Scientist: The target is a YbjN domain-containing protein from Micrococcales.

Target sequence: MAASDHAPPDPADDAAGSEPALSDEVVTVDRDRLKAWLREHDQKFFVSDDSHLGGLWNGHVFTVALAGANEVLQIRAQWNRRITIERRPELMDFINARHARTLWPKCFLLVHDDGTMRFCAESATPLREGLSEHQLGRAIRAAITTALAVFAELDDRYPDPALQAPGGLA

Starting minibinder: SFEKYQNQMFRWLQLAQDNPVLAQKIYEAFYEYDDAEKSGDKKKLEQFKKDKEKLKKELIKASPENKDKINQ

Structure prediction before any mutation:
Amino acid sequence: MAASDHAPPDPADDAAGSEPALSDEVVTVDRDRLKAWLREHDQKFFVSDDSHLGGLWNGHVFTVALAGANEVLQIRAQWNRRITIERRPELMDFINARHARTLWPKCFLLVHDDGTMRFCAESATPLREGLSEHQLGRAIRAAITTALAVFAELDDRYPDPALQAPGGLA
Amino acid sequence: SFEKYQNQMFRWLQLAQDNPVLAQKIYEAFYEYDDAEKSGDKKKLEQFKKDKEKLKKELIKASPENKDKINQ
């Protein structure tokens, strides 16, 4: 397709409910709308100290925030295993390789004073004037799904010591 | 209200984030309280107080350096 023959998005795409496009109405994204989305999709959630939302998905803690004066929907998760600082070079190689081939999630390491790290995954969605219901659902699901995929890769690379043969770490 | 517990649940989940079994137990217990409050089940509300104390002790064992934060 080389022609610029697109039609502007309009309510006609939502007409009659015969197609998924019924969720095309763009509405402001605020905290109450995020809570409503979570409730409508039977997702349990928590409220952080700074009033962001979040959930526990596949054993990983996620936070859901409206950043930049509600200009960005930021969804961040931490892999549920603590990492020794000695793994930093190999994990940086892993992160760099992933960033070369995929946009989401943005991965990074948080280093703590006790010589451990956390592997973090983050997705950011510009909100502008808002999102449709379809766009909001897609953004949240993609953020969760892509983060869980990275964490599954980490689980494969670093099997839980409790699941390894006796003496696996000795 | 449950909102207060949602915030406490977050704080405990952050401290248990490298212990997925404990994290899941915390999440489930606080949401069982939410269900009990909505249904008016006084026995479950009292059971939550006991369950929360057990979870607090487990969390302190898993993260003793954060004992003061946990006791808040």

All structures and binding effects discussed here are computed predictions, not experimental findings.

The binder's loop residue Asp18 lies against the target's Arg82 and forms salt bridges with it and Arg118. How does D18E change predicted affinity?

Colleague: It lowers it sharply, and the binder can no longer be placed reliably on the target. Glutamate keeps the charge but adds a methylene, so the arginines probably need the carboxylate at aspartate's shorter reach.

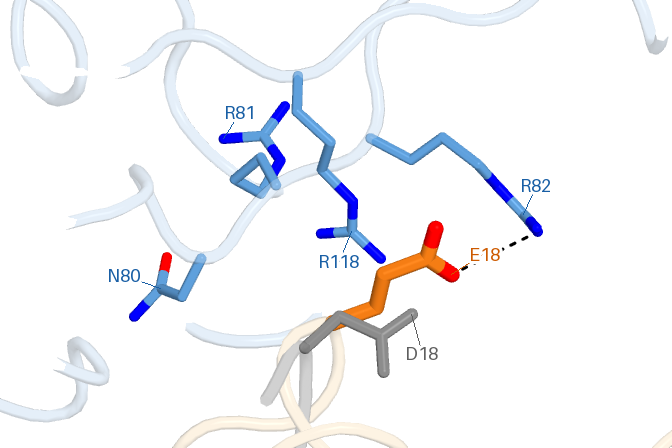
D18E beside target Arg82 and Arg118, with the old side chain gray, the new one orange and target residues blue. Dashes in these pictures mark polar contacts in a single prediction; some don't hold up in repeat predictions, and the text doesn't count them.

Scientist: In the binder's first helix, Phe10 rests on the target's Phe46, Val47, Ser48 and Asp49. Is predicted binding better after F10T, or not?

Colleague: No, it's far worse, and no dependable binding arrangement emerges. Threonine is probably too small to cover the strand as the ring does, and its branched side chain is less suited to a helix.

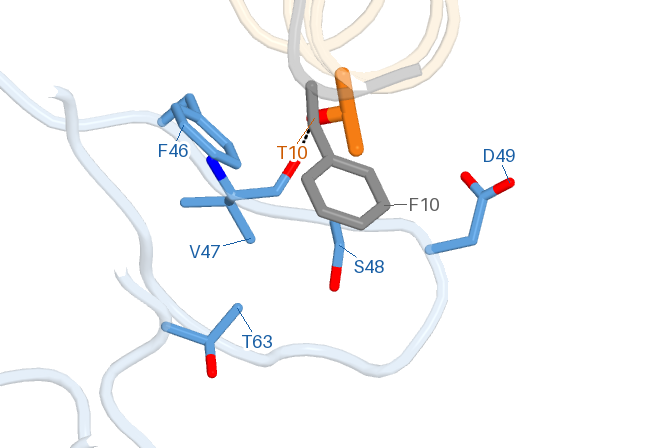
F10T with target residues Phe46 through Asp49 and Thr63.

Scientist: Pro20, in the binder's second helix, touches the target's Asn80. What does P20W do to predicted affinity?

Colleague: It reduces it greatly. The binder's placement becomes uncertain, so there are no new contacts to trust. Tryptophan may be too bulky for this spot, and it lacks proline's backbone rigidity.

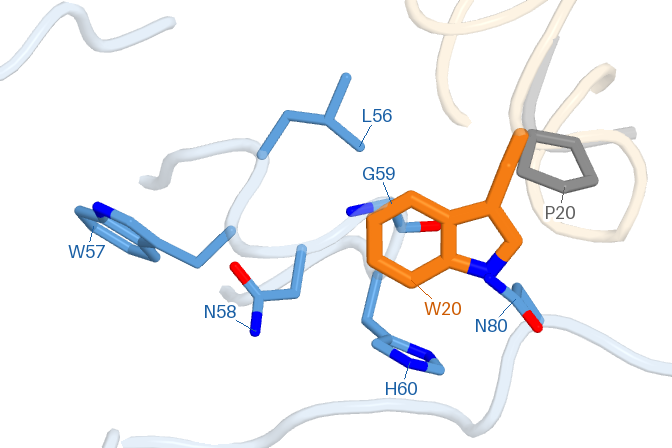
P20W laid onto the earlier design's pose, near target Leu56, Gly59 and Asn80.

Scientist: Back to the binder's Asp18, paired with target Arg82 and Arg118. Is modelled binding worse or better with D18N?

Colleague: Much worse, with no convincing docked position. Asparagine is about the same size but neutral, so it cannot form salt bridges. Together with D18E, this suggests that both charge and length matter.

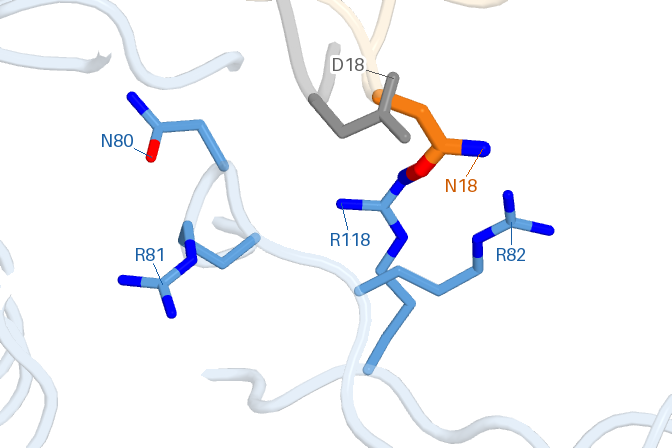
D18N with target Asn80, Arg81, Arg82 and Arg118.

Scientist: P20S puts a small residue where the binder's proline meets target Asn80. Is this design predicted to bind better, worse or the same as the best design so far?

Colleague: Far worse, and again the fit is unresolved. Since small and large replacements both do badly, I infer that proline itself matters, perhaps by shaping the start of the helix near the binder's Asp18.

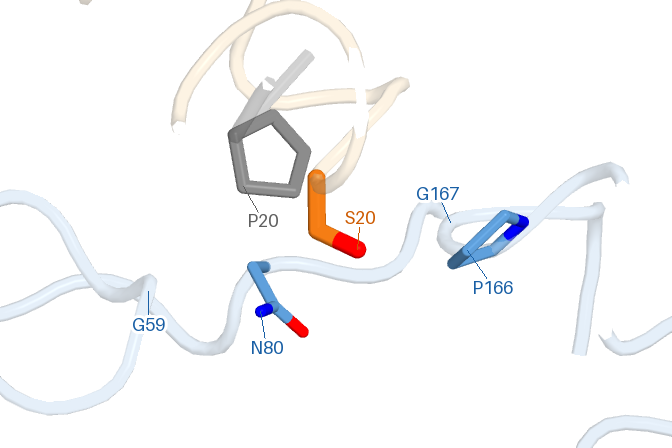
P20S with target Gly59, Asn80, Pro166 and Gly167.

Scientist: Gln14, in the binder's first helix, only grazes target Val61. Q14R: keep or toss, binding-wise?

Colleague: Either, as predicted binding is about the same, so the starting design stays. Arginine finds no lasting contact with the target, which probably explains why the added charge makes little difference.

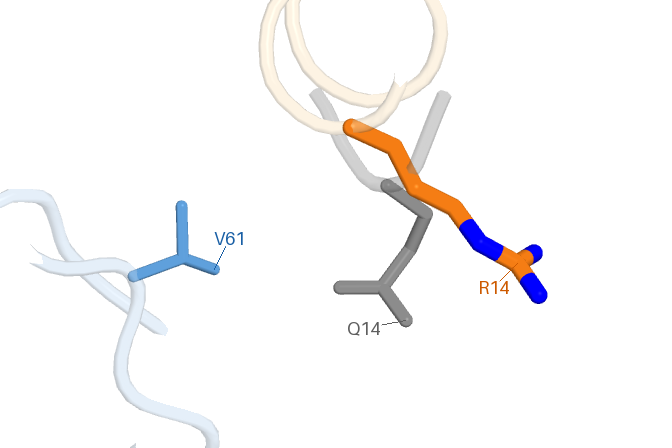
Q14R with target Val61.

Scientist: The binder's loop residue Gln17 hydrogen-bonds to target Gln78 and leans on Arg118. How does Q17D change affinity?

Colleague: The prediction leaves it about unchanged, and the mutation isn't kept. Asp17 touches target Val61 and makes both a salt bridge and a backbone hydrogen bond with Arg118. The bond to Gln78 goes, as does some packing elsewhere, so gains and losses may cancel.

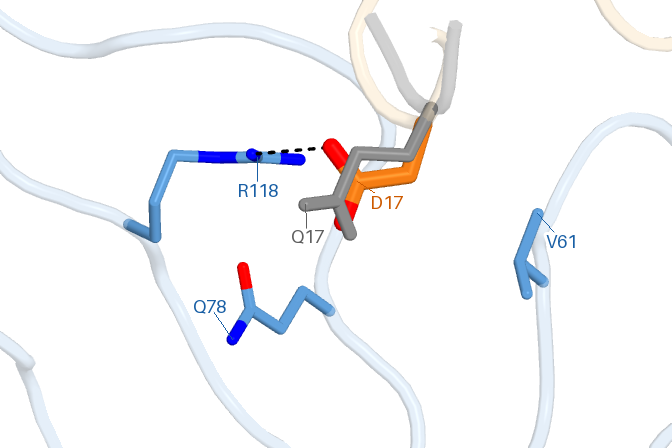
Q17D with target Val61, Gln78 and Arg118.

Scientist: Tyr31, in the binder's second helix, sits against target Lys44 and Phe45 and hydrogen-bonds to the latter's backbone. Is predicted binding better after Y31W, or not?

Colleague: Better, yes, making this the best design so far. Trp31 touches the same residues without that hydrogen bond, and the binder shifts. Its Gln17 now presses against target Val61 and Gln78, and its Tyr27 reaches target Phe46, though some other contacts are lost. The benefit may come from that resettling more than from the ring's own contacts.

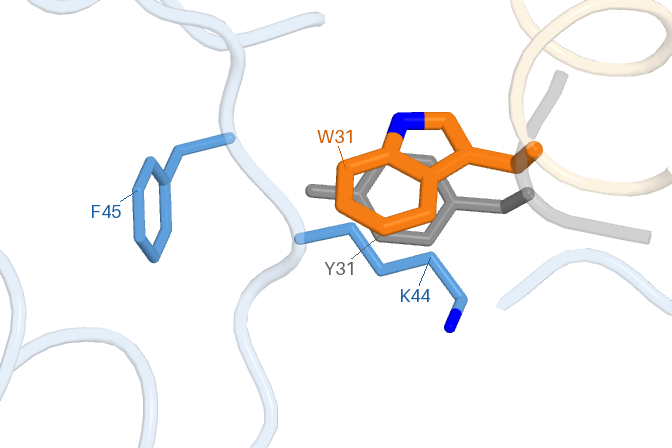
Y31W with target Lys44 and Phe45.

Scientist: In that design, the binder's Gln14 just brushes target Thr63. What does Q14M do to expected affinity?

Colleague: It raises it, so Met14 is carried forward with Trp31. Methionine settles against target Val61, and its flexible, nonpolar chain plausibly suits that strand surface better than glutamine or arginine. Elsewhere, the binder's Gln6 gains contact with target Phe46, and its Gln24 with target Leu56.

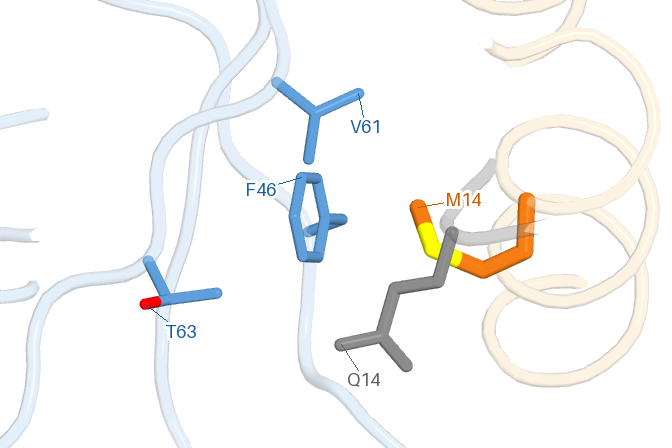
Q14M with target Phe46, Val61 and Thr63.

Scientist: Tyr27, in the binder's second helix, nestles among target His6, Lys44, Phe45, Gly55 and Leu56, hydrogen-bonding to the backbones of Lys44, Phe45 and Leu56. Is predicted binding worse or better with Y27F?

Colleague: Worse, so tyrosine stays. Phenylalanine keeps most of the packing and touches target Phe46, but has no hydroxyl to make those hydrogen bonds. Losing that polar anchor is the likely cost.

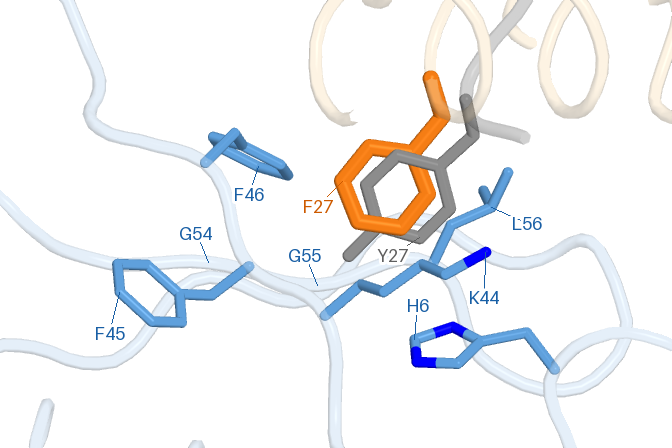
Y27F with target Lys44, Phe45, Phe46, Gly55 and Leu56.

Scientist: Met9, in the binder's first helix, lies against target Phe46. Is the M9G design expected to bind better, worse or the same as the best design so far?

Colleague: Better, and Gly9 joins Met14 and Trp31. Glycine hardly reaches Phe46, but the binder's Phe30 now meets that ring, and its Phe10 extends to target Leu53 and Gly54. Some hydrogen bonds to the backbones of target Lys44 and Phe45 are lost. Glycine usually destabilizes helices, so my inference is that removing bulk lets the aromatic residues fit closely enough to outweigh those costs.

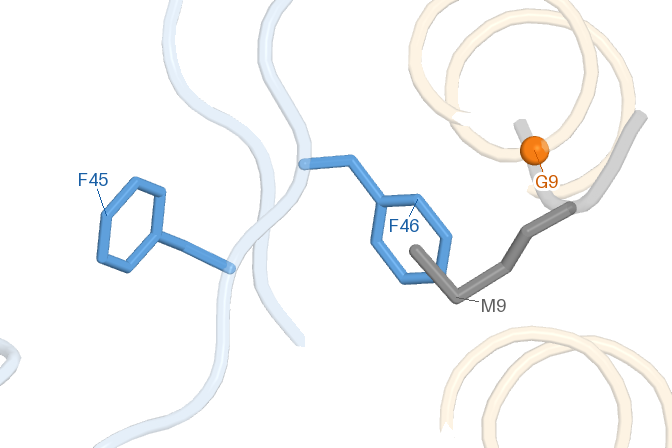
M9G with target Phe45 and Phe46.

Scientist: Ser63, in a binder loop, has no consistent contact with the target. S63Y: keep or toss?

Colleague: Either, since computed binding is essentially unaffected, and serine stays. Tyrosine only skims target Arg82, probably too lightly to matter. A few contacts come and go elsewhere, including the loss of the salt bridge from binder Asp35 to target Lys44.

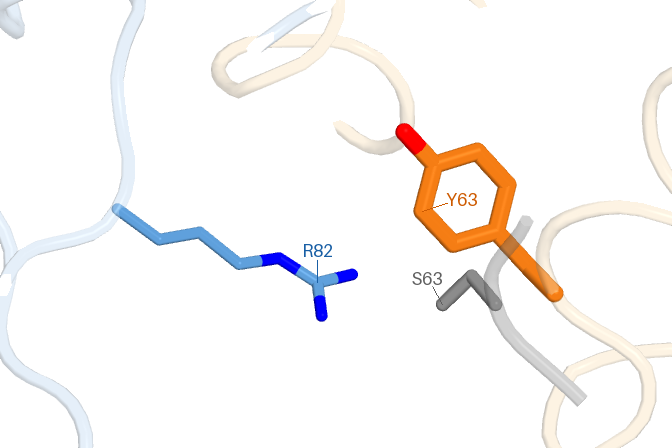
S63Y with target Arg82.

Scientist: The binder's Trp31 now covers target Lys44, Phe45 and Phe46. How does W31K change predicted affinity?

Colleague: It leaves it roughly unchanged, and tryptophan is retained. Lys31 touches only Lys44, so the contacts don't explain why it does as well. A large ring here is apparently dispensable in this version of the binder.

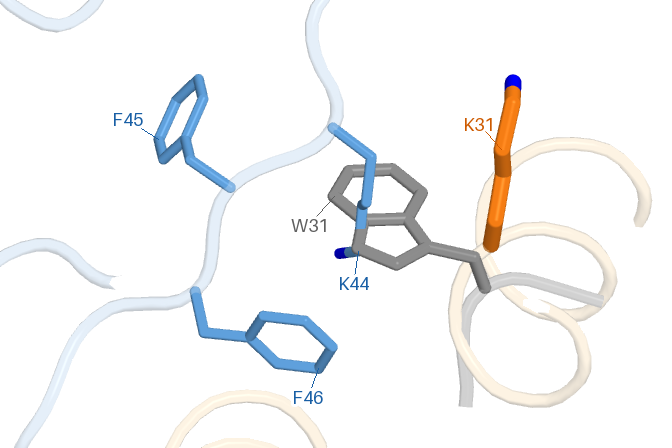
W31K with target Lys44, Phe45 and Phe46.

Scientist: Asp35, in the binder's second helix, forms a salt bridge with target Lys44. Is modelled binding better after D35E, or not?

Colleague: No, it's much worse, so aspartate stays. Glu35 has no stable partner on the target, and the binder's Phe10 loses target His52 and Leu53, despite some new packing elsewhere. S63Y loses the same salt bridge at little cost, so the damage may lie in the wider rearrangement.

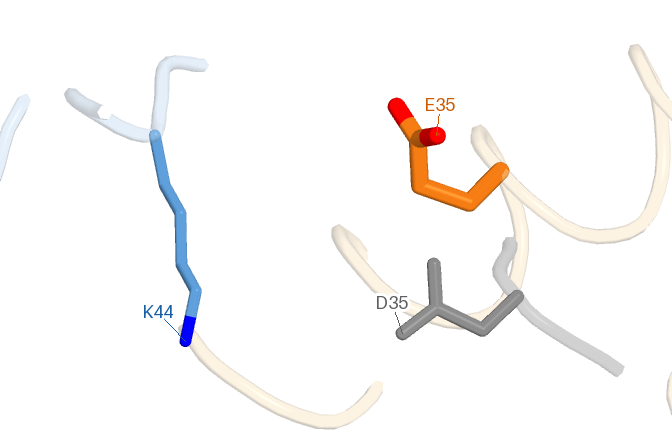
D35E with target Lys44.

Scientist: The binder's Asp18 still bridges target Arg82 and Arg118. What does D18Y do to predicted affinity?

Colleague: It reduces it, and the mutation is dropped. Tyrosine lies along target Asn80, Arg81 and Arg82 and hydrogen-bonds to His112. Those contacts apparently don't repay the lost salt bridges.

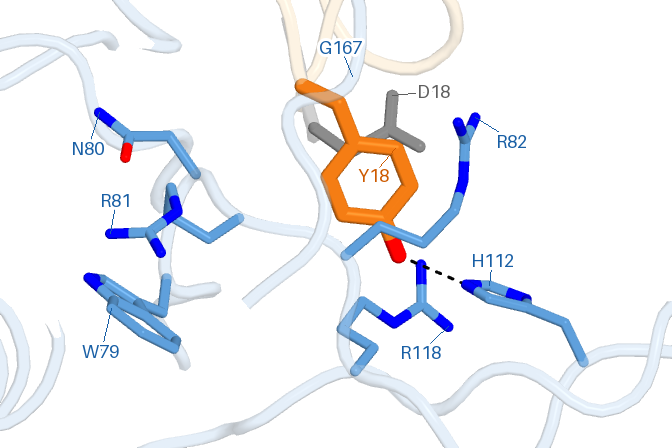
D18Y with target Asn80, Arg81, Arg82, His112 and Arg118.

Scientist: Which design comes out best overall?

Colleague: The one carrying Y31W, Q14M and M9G. It is predicted to bind far better than the starting design, with a confidently modelled interface.

Its sequence: SFEKYQNQGFRWLMLAQDNPVLAQKIYEAFWEYDDAEKSGDKKKLEQFKKDKEKLKKELIKASPENKDKINQ

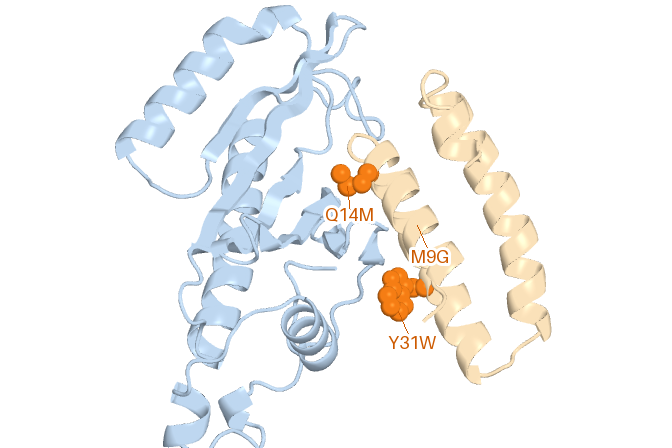
The whole final complex, with the target pale blue, the binder pale orange and the side chains that differ from the start as orange spheres.

Scientist: So what does this target want from a binder?

Colleague: The predictions favor aromatic packing along the target's strands around Phe46 and Leu56. The binder supplies it through Phe10, helped by Phe30, and through Tyr27, whose hydroxyl also seems to count. Glycine does better than methionine at binder position 9, perhaps by making room, while position 14 favors nonpolar methionine near target Val61 and Thr63.

They also favor short acidic side chains, with binder Asp18 facing target Arg82 and Arg118 and binder Asp35 facing target Lys44, along with proline at position 20 beside target Asn80. Binder position 31 is more forgiving: tryptophan beats tyrosine, yet lysine later matches tryptophan. Positions 17 and 63 each tolerate the one substitution tried.

The changes they argue against are lengthening either aspartate, removing the charge at 18, replacing Pro20, shrinking Phe10 and stripping the hydroxyl from Tyr27. Even conservative-looking mutations at these anchors can be costly to predicted binding.